Designing a nanobody against a Paraburkholderia DUF971 protein

The target is a DUF971 domain-containing protein from Paraburkholderia: MNSPRHIEVDQRARTLTLHWPDGATQRIAHRLLRQICPCSECKRHRLEGAEPVVPDDIAVLEIHPAGYGAQLRFSDGHERGIFPWAFLERLQAGDGHIDVRGEPKQ

The starting nanobody, numbered sequentially along its chain, is: EVQLVESGGGLVQPGGSLRLSCVGSGRARWYIFVGWYRQAPGQEPEFLARILVDGSTNYADSVKGRFTISRDLAKSTVYLQMDYLKPEDTAVYYCNALLLANFEDAWGQGTQVTVSS

Predicted complex (target, then binder):
């Protein structure tokens, strides 16, 4: 399982920065993380057709690594989501990185 | 059940335009991102564009300024507007989504785009 070597939380810039073992640096907006939170409460809201209202100034306050991923606590009190490392790695929309994995069958 | 269905492909002259549509149903409504890839015969697949759930977009350098990704959330539809098409844009175009529920990719069946005089 690939996991970050180092993680930085920048509450002013509202970014989470992950430093991967291969040297890649990934930056993810705190707001994006809150929008895609995988916890059961967030899933239920999406199933009810509600688009979550995420404050523009939402911030990640705490990060708690848990082996396969990290639990994040947000400034709106939301703390129930565990974000797997593999999931976070897939969000790498790189400057020049092209994800060709998961290509359609021929 | 998860389904992505592409439409809008076809034959177009060089310099022309096409708009591709990718309609999601079922669990495809709950995505992290939706994007477009293409593959020409004998070539590796090429990433084109992606729109994330927060509305942010990414484009491959090869298509910047010519292709535009957008969405209509009410219709669960993602669009790829392709302008100034060239013969080298000829390929099968696929939409892809990363699904929130299980972190798996979903793929459409592909739609053929042919740019020829």
């Amino acid at each position: 399982m690939n996991s970050p070597r180092h993680i930085e939380v920048d509450q002013r810039a509202r970014t989470l920065t992950l430093h991967w073992p291969d040297g890649a640096t990934q930056r993810i907006a705190h707001r994006l993380l809150r929008q895609i939170c995988p916890c059961s409460e967030c899933k239920r809201h999406r199933l009810e057709g509600a688009e979550p209202v995420v404050p523009d100034d939402i911030a990640v306050l705490e990060i708690h690594p848990a082996g396969y991923g990290a639990q994040l606590r947000f400034s709106d009190g939301h703390e129930r989501g565990i974000f797997p490392w593999a999931f976070l790695e897939r969000l790498q929309a790189g400057d020049g990185h092209i994800d060709v994995r998961g290509e359609p069958k021929q | 059940e998860v389904q992505l269905v592409e439409s809008g492909g076809g034959l177009v002259q060089p310099g022309g335009s096409l708009r591709l549509s990718c309609v999601g149903s079922g669990r495809a409504r709950w995505y992290i991102f939706v994007g477009w890839y293409r593959q020409a015969p004998g070539q590796e697949p090429e990433f084109l564009a992606r729109i994330l759930v927060d509305g942010s977009t990414n484009y491959a350098d090869s298509v910047k300024g010519r292709f535009t990704i957008s969405r209509d959330l009410a219709k669960s539809t993602v669009y790829l507007q392709m302008d100034y098409l060239k013969p080298e844009d000829t390929a099968v175009y696929y939409c892809n989504a990363l699904l929130l529920a299980n972190f798996e990719d979903a793929w459409g069946q592909g739609t053929q785009v042919t740019v020829s005089s």

All structures here are computed, and every effect on binding is a judgment drawn from a modelled interface, not a measurement.

What happens if the binder takes D54Y/A101G, in CDR2 and CDR3? The pair is predicted to diminish binding. It replaces an acid with a large ring and strips a methyl group from CDR3, but neither the start nor the variant has a reliable placement on the target, so contacts cannot say why.

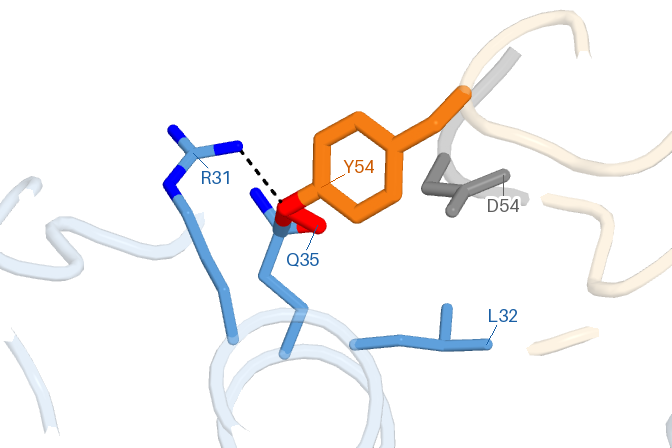
D54Y near target R31, L32 and Q35, with the old side chain gray, the new one orange and target residues blue, as in all the close-ups. The close-ups each come from a single predicted structure, whose polar contacts are dashed; a bond that most other predictions lack is treated as absent in the text.

How does F33L/L98D fare, in CDR1 and CDR3? Predicted binding diminishes. The binder gives up an aromatic ring and turns a greasy side chain into a charged one. Lost nonpolar surface could be the cost, though the pose is still too uncertain to tell.

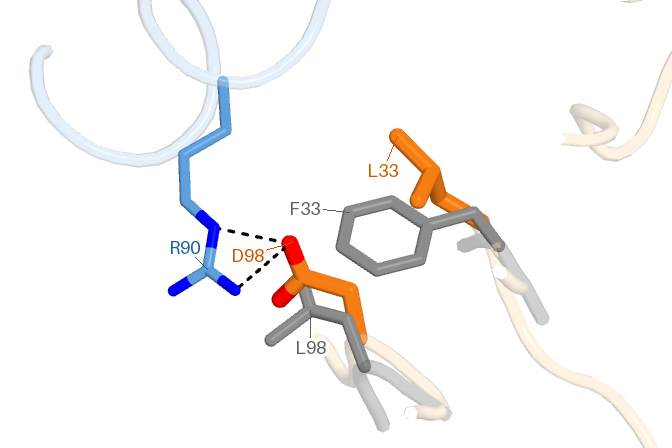
L98D and F33L, drawn with target R90.

What about L98Q/A101W, a polar amide and a bulky ring in CDR3? This variant is also expected to diminish binding. It yields no dependable contacts to interpret, and the start remains the running best.

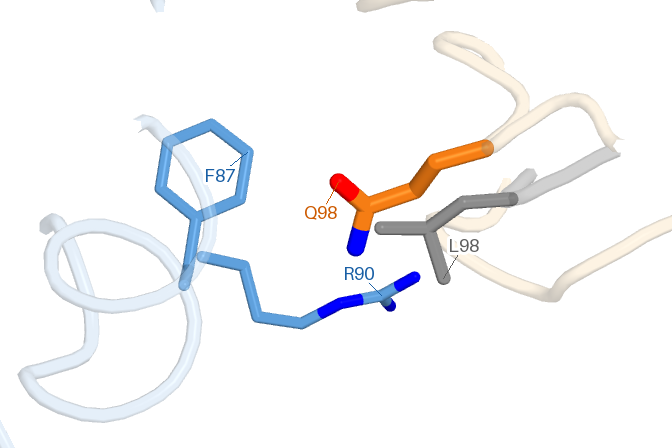
L98Q beside target F87 and R90.

Suppose the binder takes W30N/A101I, shrinking a CDR1 residue and enlarging one in CDR3? These swaps are predicted to boost binding, and both carry forward into the running best. A credible pose now appears, with binder I101 against L47 on a target helix, while binder N30 has no lasting contact. Isoleucine is a natural hydrophobic partner for leucine and may fit where glycine is too small and tryptophan too large. Removing W30 could matter as well, so neither swap gets sole credit.

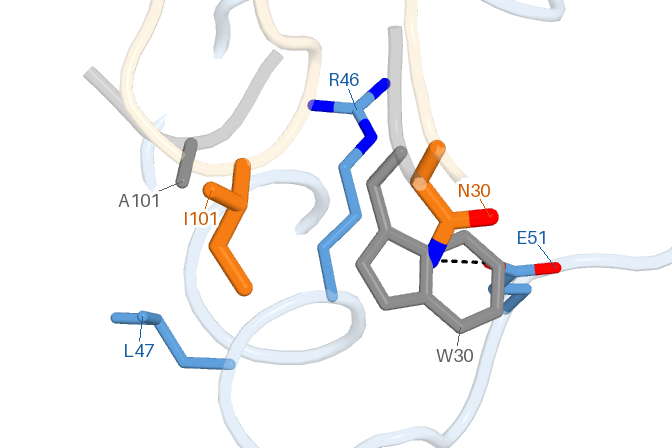
A101I and W30N with target R46, L47 and E51, the old binder laid onto the new pose.

Can the binder absorb two conservative swaps, D54N/D105E? The model expects them to diminish binding. In the running best, binder D54 lies against target L32, and binder D105 in CDR3 forms a salt bridge with target R90. The variant removes one charge, lengthens the reach of the other, and has no trustworthy pose. Even close chemical relatives may not be interchangeable here.

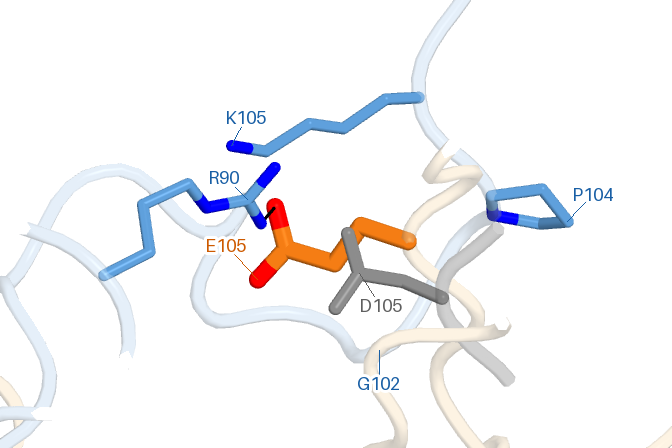
D105E with target R90, G102, P104 and K105.

What do two leucines in CDR3, F103L/D105L, do? They are predicted to diminish binding. Binder F103 had rested against target P38, K43 and F87, and leucine offers a smaller surface there. At binder position 105, leucine has no charge to pair with target R90. Either loss might explain why the pose becomes uncertain.

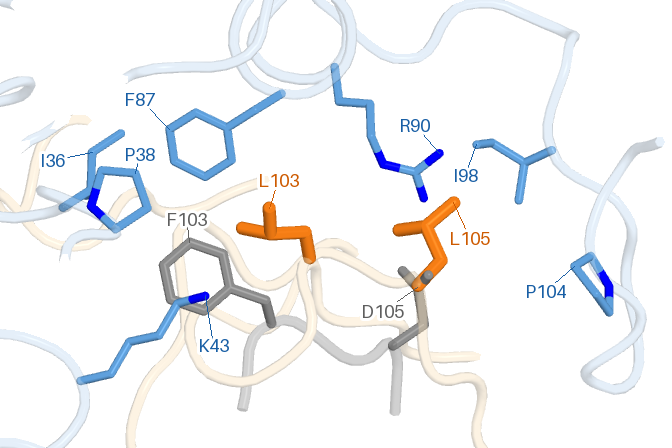
F103L and D105L among target I36, P38, K43, F87, R90, I98 and P104.

And if CDR3 takes L98Q/D105G instead? Computed binding diminishes sharply, and the model cannot place the variant with assurance. Both original binder residues met target R90, L98 by packing and D105 by charge. Arginine has a hydrocarbon stem and a positive tip, and these swaps plausibly take away a partner for each.

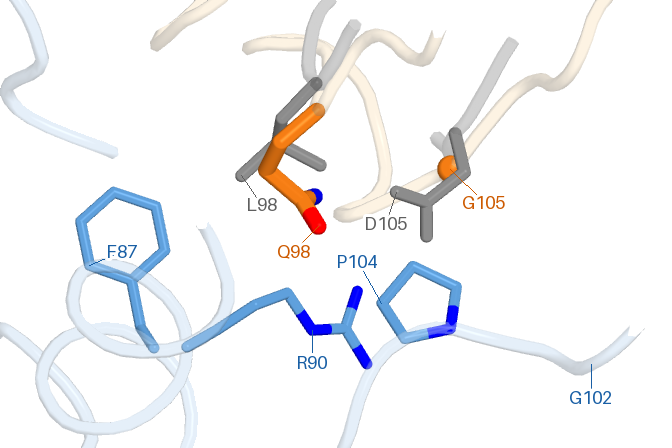
L98Q and D105G with target F87, R90, G102 and P104.

What comes of D54E/F103P, a longer acid in CDR2 and a proline in CDR3? The prediction is diminished binding, with no settled pose. Glutamate extends the binder side chain that sat by target L32. Proline removes the ring that met target P38, K43 and F87 and also constrains the backbone, which may bend the loop away from its fit.

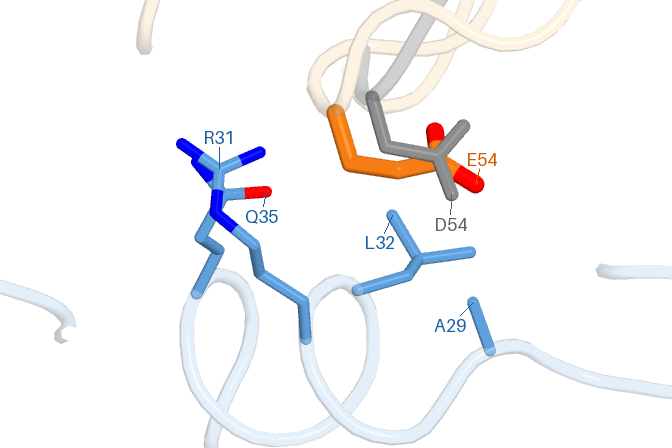
D54E near target A29, R31, L32 and Q35.

How does CDR2 respond to R50N/D54K? The pair is predicted to diminish binding greatly. Binder R50 had hydrogen-bonded to the backbone of Q92 in a target loop, and asparagine is probably too short to do the same. Lysine reverses the charge beside target L32. With no reliable pose for the variant, the two costs cannot be separated.

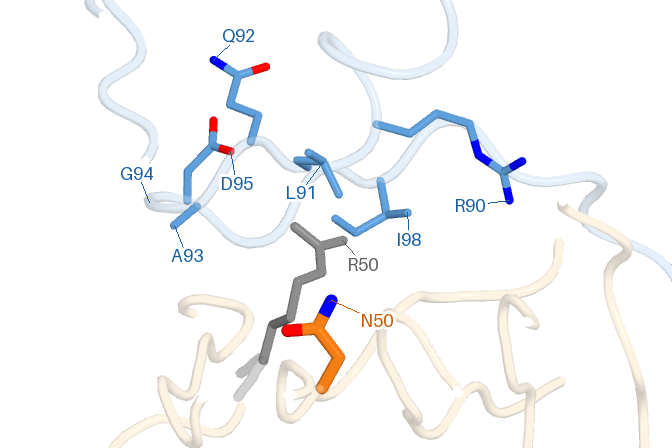
R50N with target R90, L91, Q92, A93, G94, D95 and I98.

Do modest changes of size in CDR3, L100V/F103Y, make a difference? They do, diminishing predicted binding and leaving the pose in doubt. Binder L100 had nestled against target I36 and R46, and the shorter valine may fall short of them. Tyrosine keeps the ring at binder position 103 but adds a hydroxyl that needs room and a hydrogen-bonding partner.

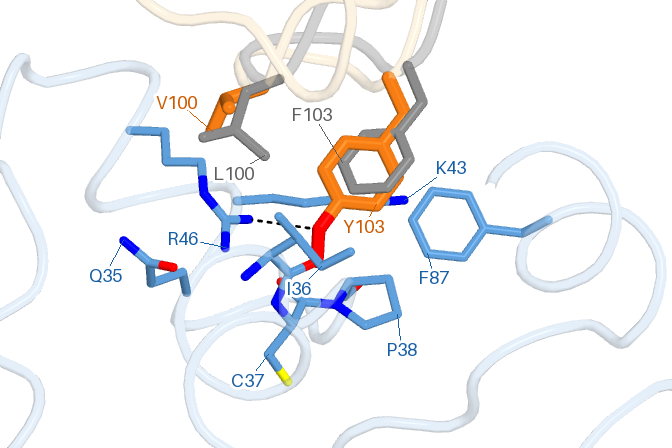
F103Y and L100V with target Q35, I36, C37, P38, K43, R46 and F87.

What if CDR3 takes two glutamates, F103E/D105E? Binding is predicted to diminish, although the contacts look appealing. Binder E103 forms a salt bridge with target K43, still touches target F87 and makes a backbone hydrogen bond with target R90, but leaves P38. Binder E105 keeps the salt bridge to R90, and binder R50 gains a bond to the backbone of target L91. Meanwhile, binder F33 loses its packing against target R90, and binder P45 parts from target V100. Those losses may outweigh the gains, so a new salt bridge alone is no guarantee.

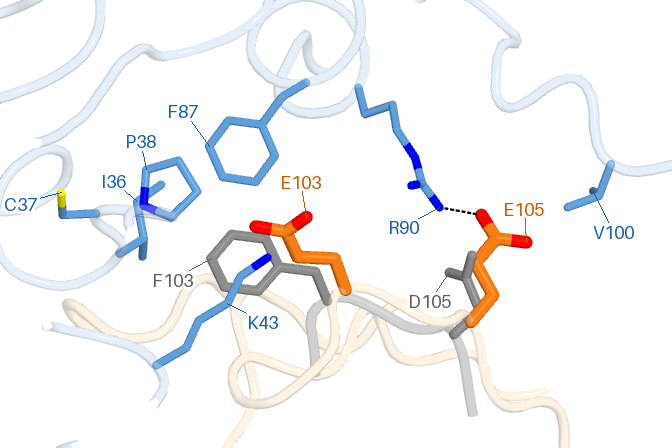
F103E and D105E with target I36, C37, P38, K43, F87, R90 and V100.

Where does N58Y/L98E, in CDR2 and CDR3, leave the binder? It is expected to diminish binding substantially, and no clear pose emerges. Binder N58 had fitted against the small target A93, where tyrosine may be too bulky. Glutamate at binder position 98 might seem a good match for target R90, but leucine was packing against that residue. Every polar replacement tried here has been part of a losing variant, which suggests the position needs nonpolar surface.

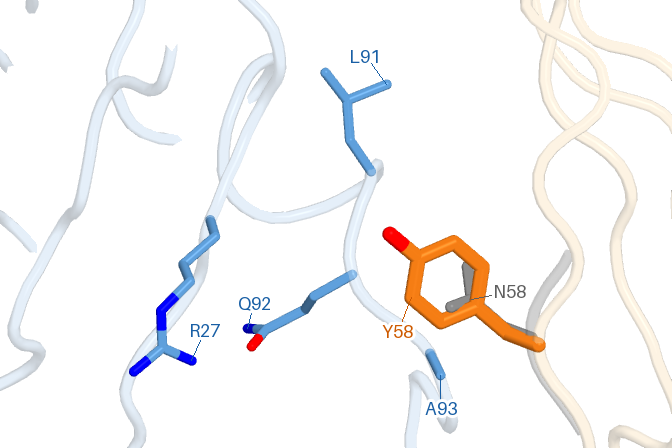
N58Y with target R27, L91, Q92 and A93, the variant laid onto the earlier design's pose.

What about going smaller in CDR1 and CDR2, with F33G/N58S? This is predicted to diminish binding. Glycine deletes the binder ring that lay against target R90, and serine shortens the side chain beside target A93. Both could leave gaps, though the variant's placement is too uncertain to show them.

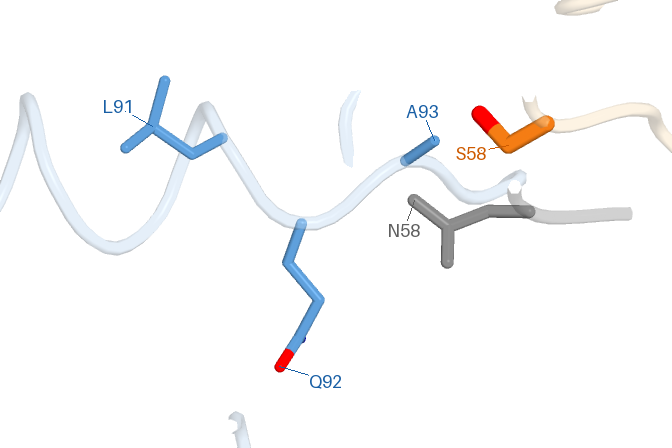
N58S beside target L91, Q92 and A93.

And going larger in CDR2 and CDR3, with V53I/L98F? The model predicts a boost in binding, and both swaps join the running best. Binder I53 only grazes target L32, Q35 and I36, as valine did. Binder F98 keeps the contact with target R90 and adds one with target F87, while the hydrogen bond from binder R50 moves from the backbone of target Q92 to that of L91. A ring suits both an aromatic neighbor and an arginine, so F98 is the likelier contributor, although it is not tested alone.

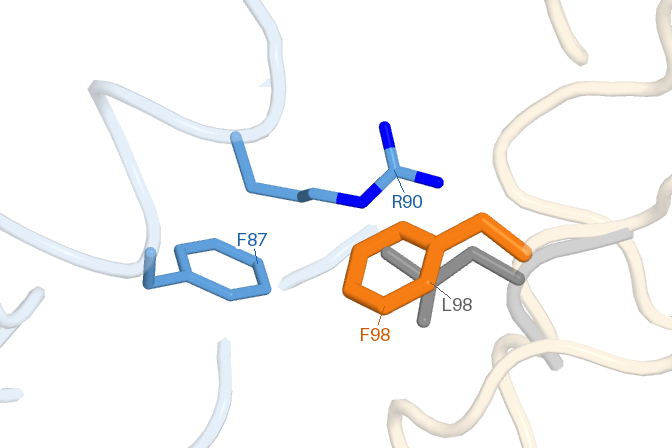
L98F with target F87 and R90.

What happens when two binder aspartates become amides, in D54N/D105N? Predicted binding is heavily diminished. Binder N54 actually packs against target L32, which D54 only brushes in the running best. Binder N105, however, merely skims target R90, and the salt bridge is gone. Since asparagine keeps nearly the same shape, the lost charge pair is the most plausible cause.

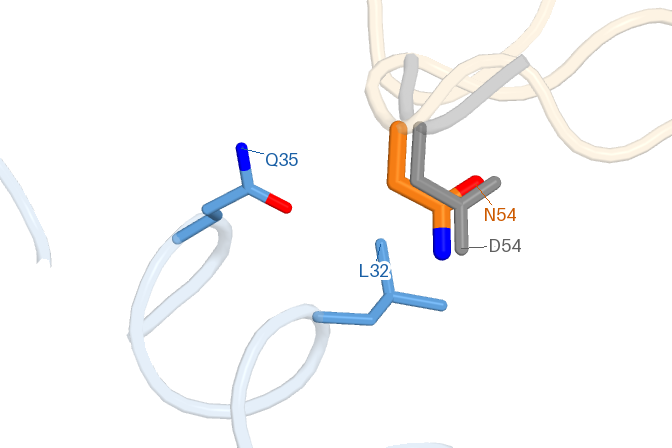
D54N near target L32 and Q35.

How does F103E fare with a different partner, in V34I/F103E? This pair is predicted to boost binding, and both swaps are kept. Binder I34 in CDR1, like the valine before it, has no steady contact with the target. Binder E103 turns the packing against target K43 into a salt bridge and stays against target F87, suggesting that an acid suits this spot. The earlier variant with F103E also carried D105E and lacked V53I/L98F, so the reversal cannot be assigned to one residue.

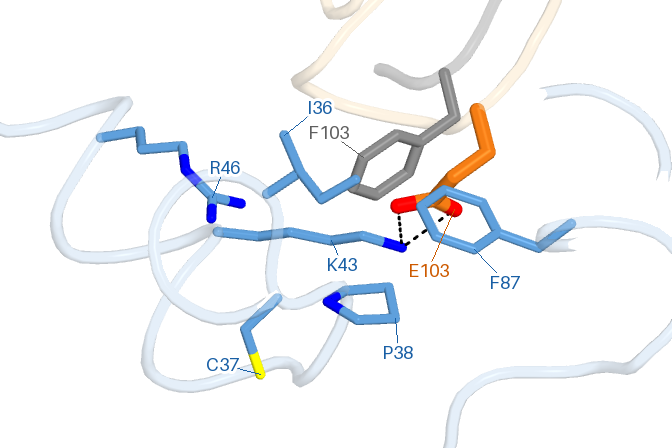
F103E with target I36, C37, P38, K43, R46 and F87.

What of R29F/S56T, in CDR1 and CDR2? These swaps boost computed binding and pass into the running best. Neither binder position holds a persistent contact with the target, before or after, so contacts do not explain the gain. An effect on the shape of the binder's loops is possible.

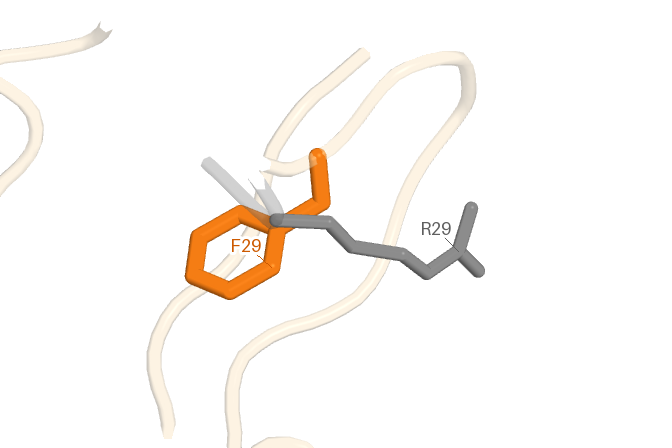
R29F, with no target residue close enough to be drawn.

What follows from N30Y/N96E, a ring in CDR1 and an acid at the base of CDR3? The pair is predicted to diminish binding markedly. Binder N30 had only a glancing contact with target E51, and binder N96 one with target R90. Now Y30 hydrogen-bonds to the backbone of target R46, E96 forms a salt bridge with R90, and binder R50 packs against target A93. But the whole pose shifts, and the new contacts may come at the expense of the overall fit.

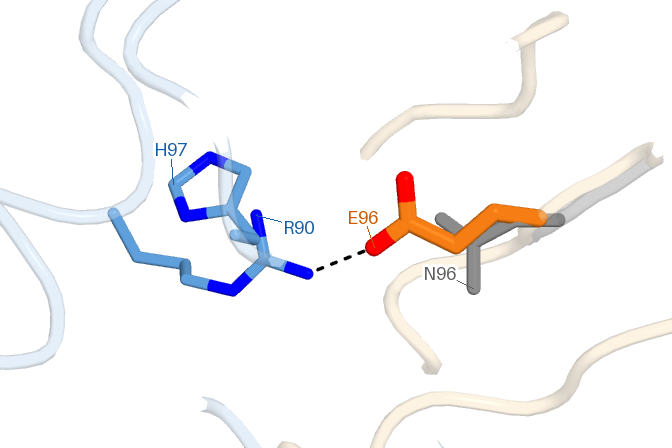
N96E with target R90 and H97.

How about two neighboring swaps in CDR1, I32L/F33Y? A steep fall in binding is predicted, and the binder again shifts on the target. Binder position 32 keeps target I36 but trades F87 for L91. Binder Y33 stays against target R90 and hydrogen-bonds to it, but loses L91. Binder N30 gains packing with target R46, and binder L100 with target F87. These additions apparently do not repay the disturbance to the original hydrophobic fit.

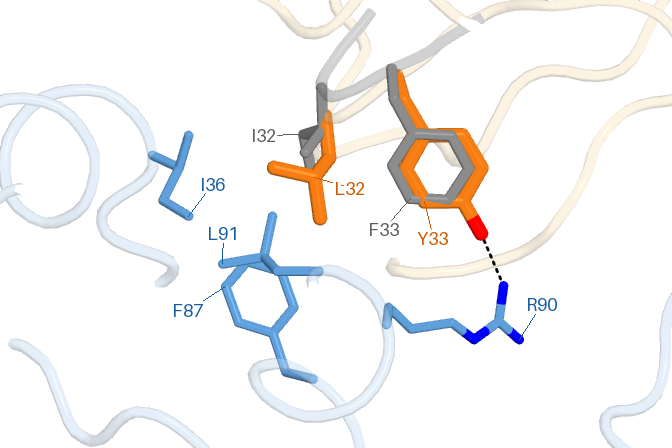
I32L and F33Y with target I36, F87, R90 and L91.

The best design overall carries R29F/W30N/V34I/V53I/S56T/L98F/A101I/F103E. It is predicted to bind far better than the start, though its modelled interface is only moderately certain.

Its sequence is: EVQLVESGGGLVQPGGSLRLSCVGSGRAFNYIFIGWYRQAPGQEPEFLARILIDGTTNYADSVKGRFTISRDLAKSTVYLQMDYLKPEDTAVYYCNAFLLINEEDAWGQGTQVTVSS

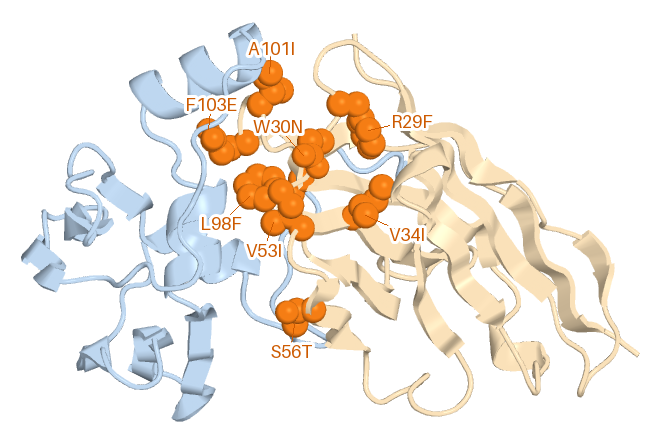
The whole final complex, with the target pale blue, the binder pale orange and side chains that differ from the start as orange spheres.

So what does this target want from a binder? The predictions favor well-fitted hydrophobic side chains over its helices. Binder I32 meets target I36 and F87, binder F33 meets target R90 and L91, and binder F98 meets target F87 and R90. Binder L100 lies against target I36 and R46, and binder I101 against target L47. Alongside this packing, they favor two acids: binder D105 paired with target R90, and binder E103 paired with target K43 while resting against P38 and F87.

In CDR2, the predictions favor keeping the long R50, which hydrogen-bonds to the target backbone at R90, L91 and Q92, together with the compact D54 by target L32 and N58 by target A93. The binder's framework also takes part, although no swap tests it. Its Y37, F47 and Y94 touch target V100, G94 and P104 respectively, and its W107 packs against target V100, E103 and P104 and bonds to the backbone of R101. Binder D61 sits near the like-charged target D95, a possible weak point.

Because every swap came with a partner, the cautions are inferences. The predictions argue against polar residues at binder position 98, against replacing binder F33, R50, D54 or D105, and against adding polar contacts that pull the binder away from its hydrophobic fit.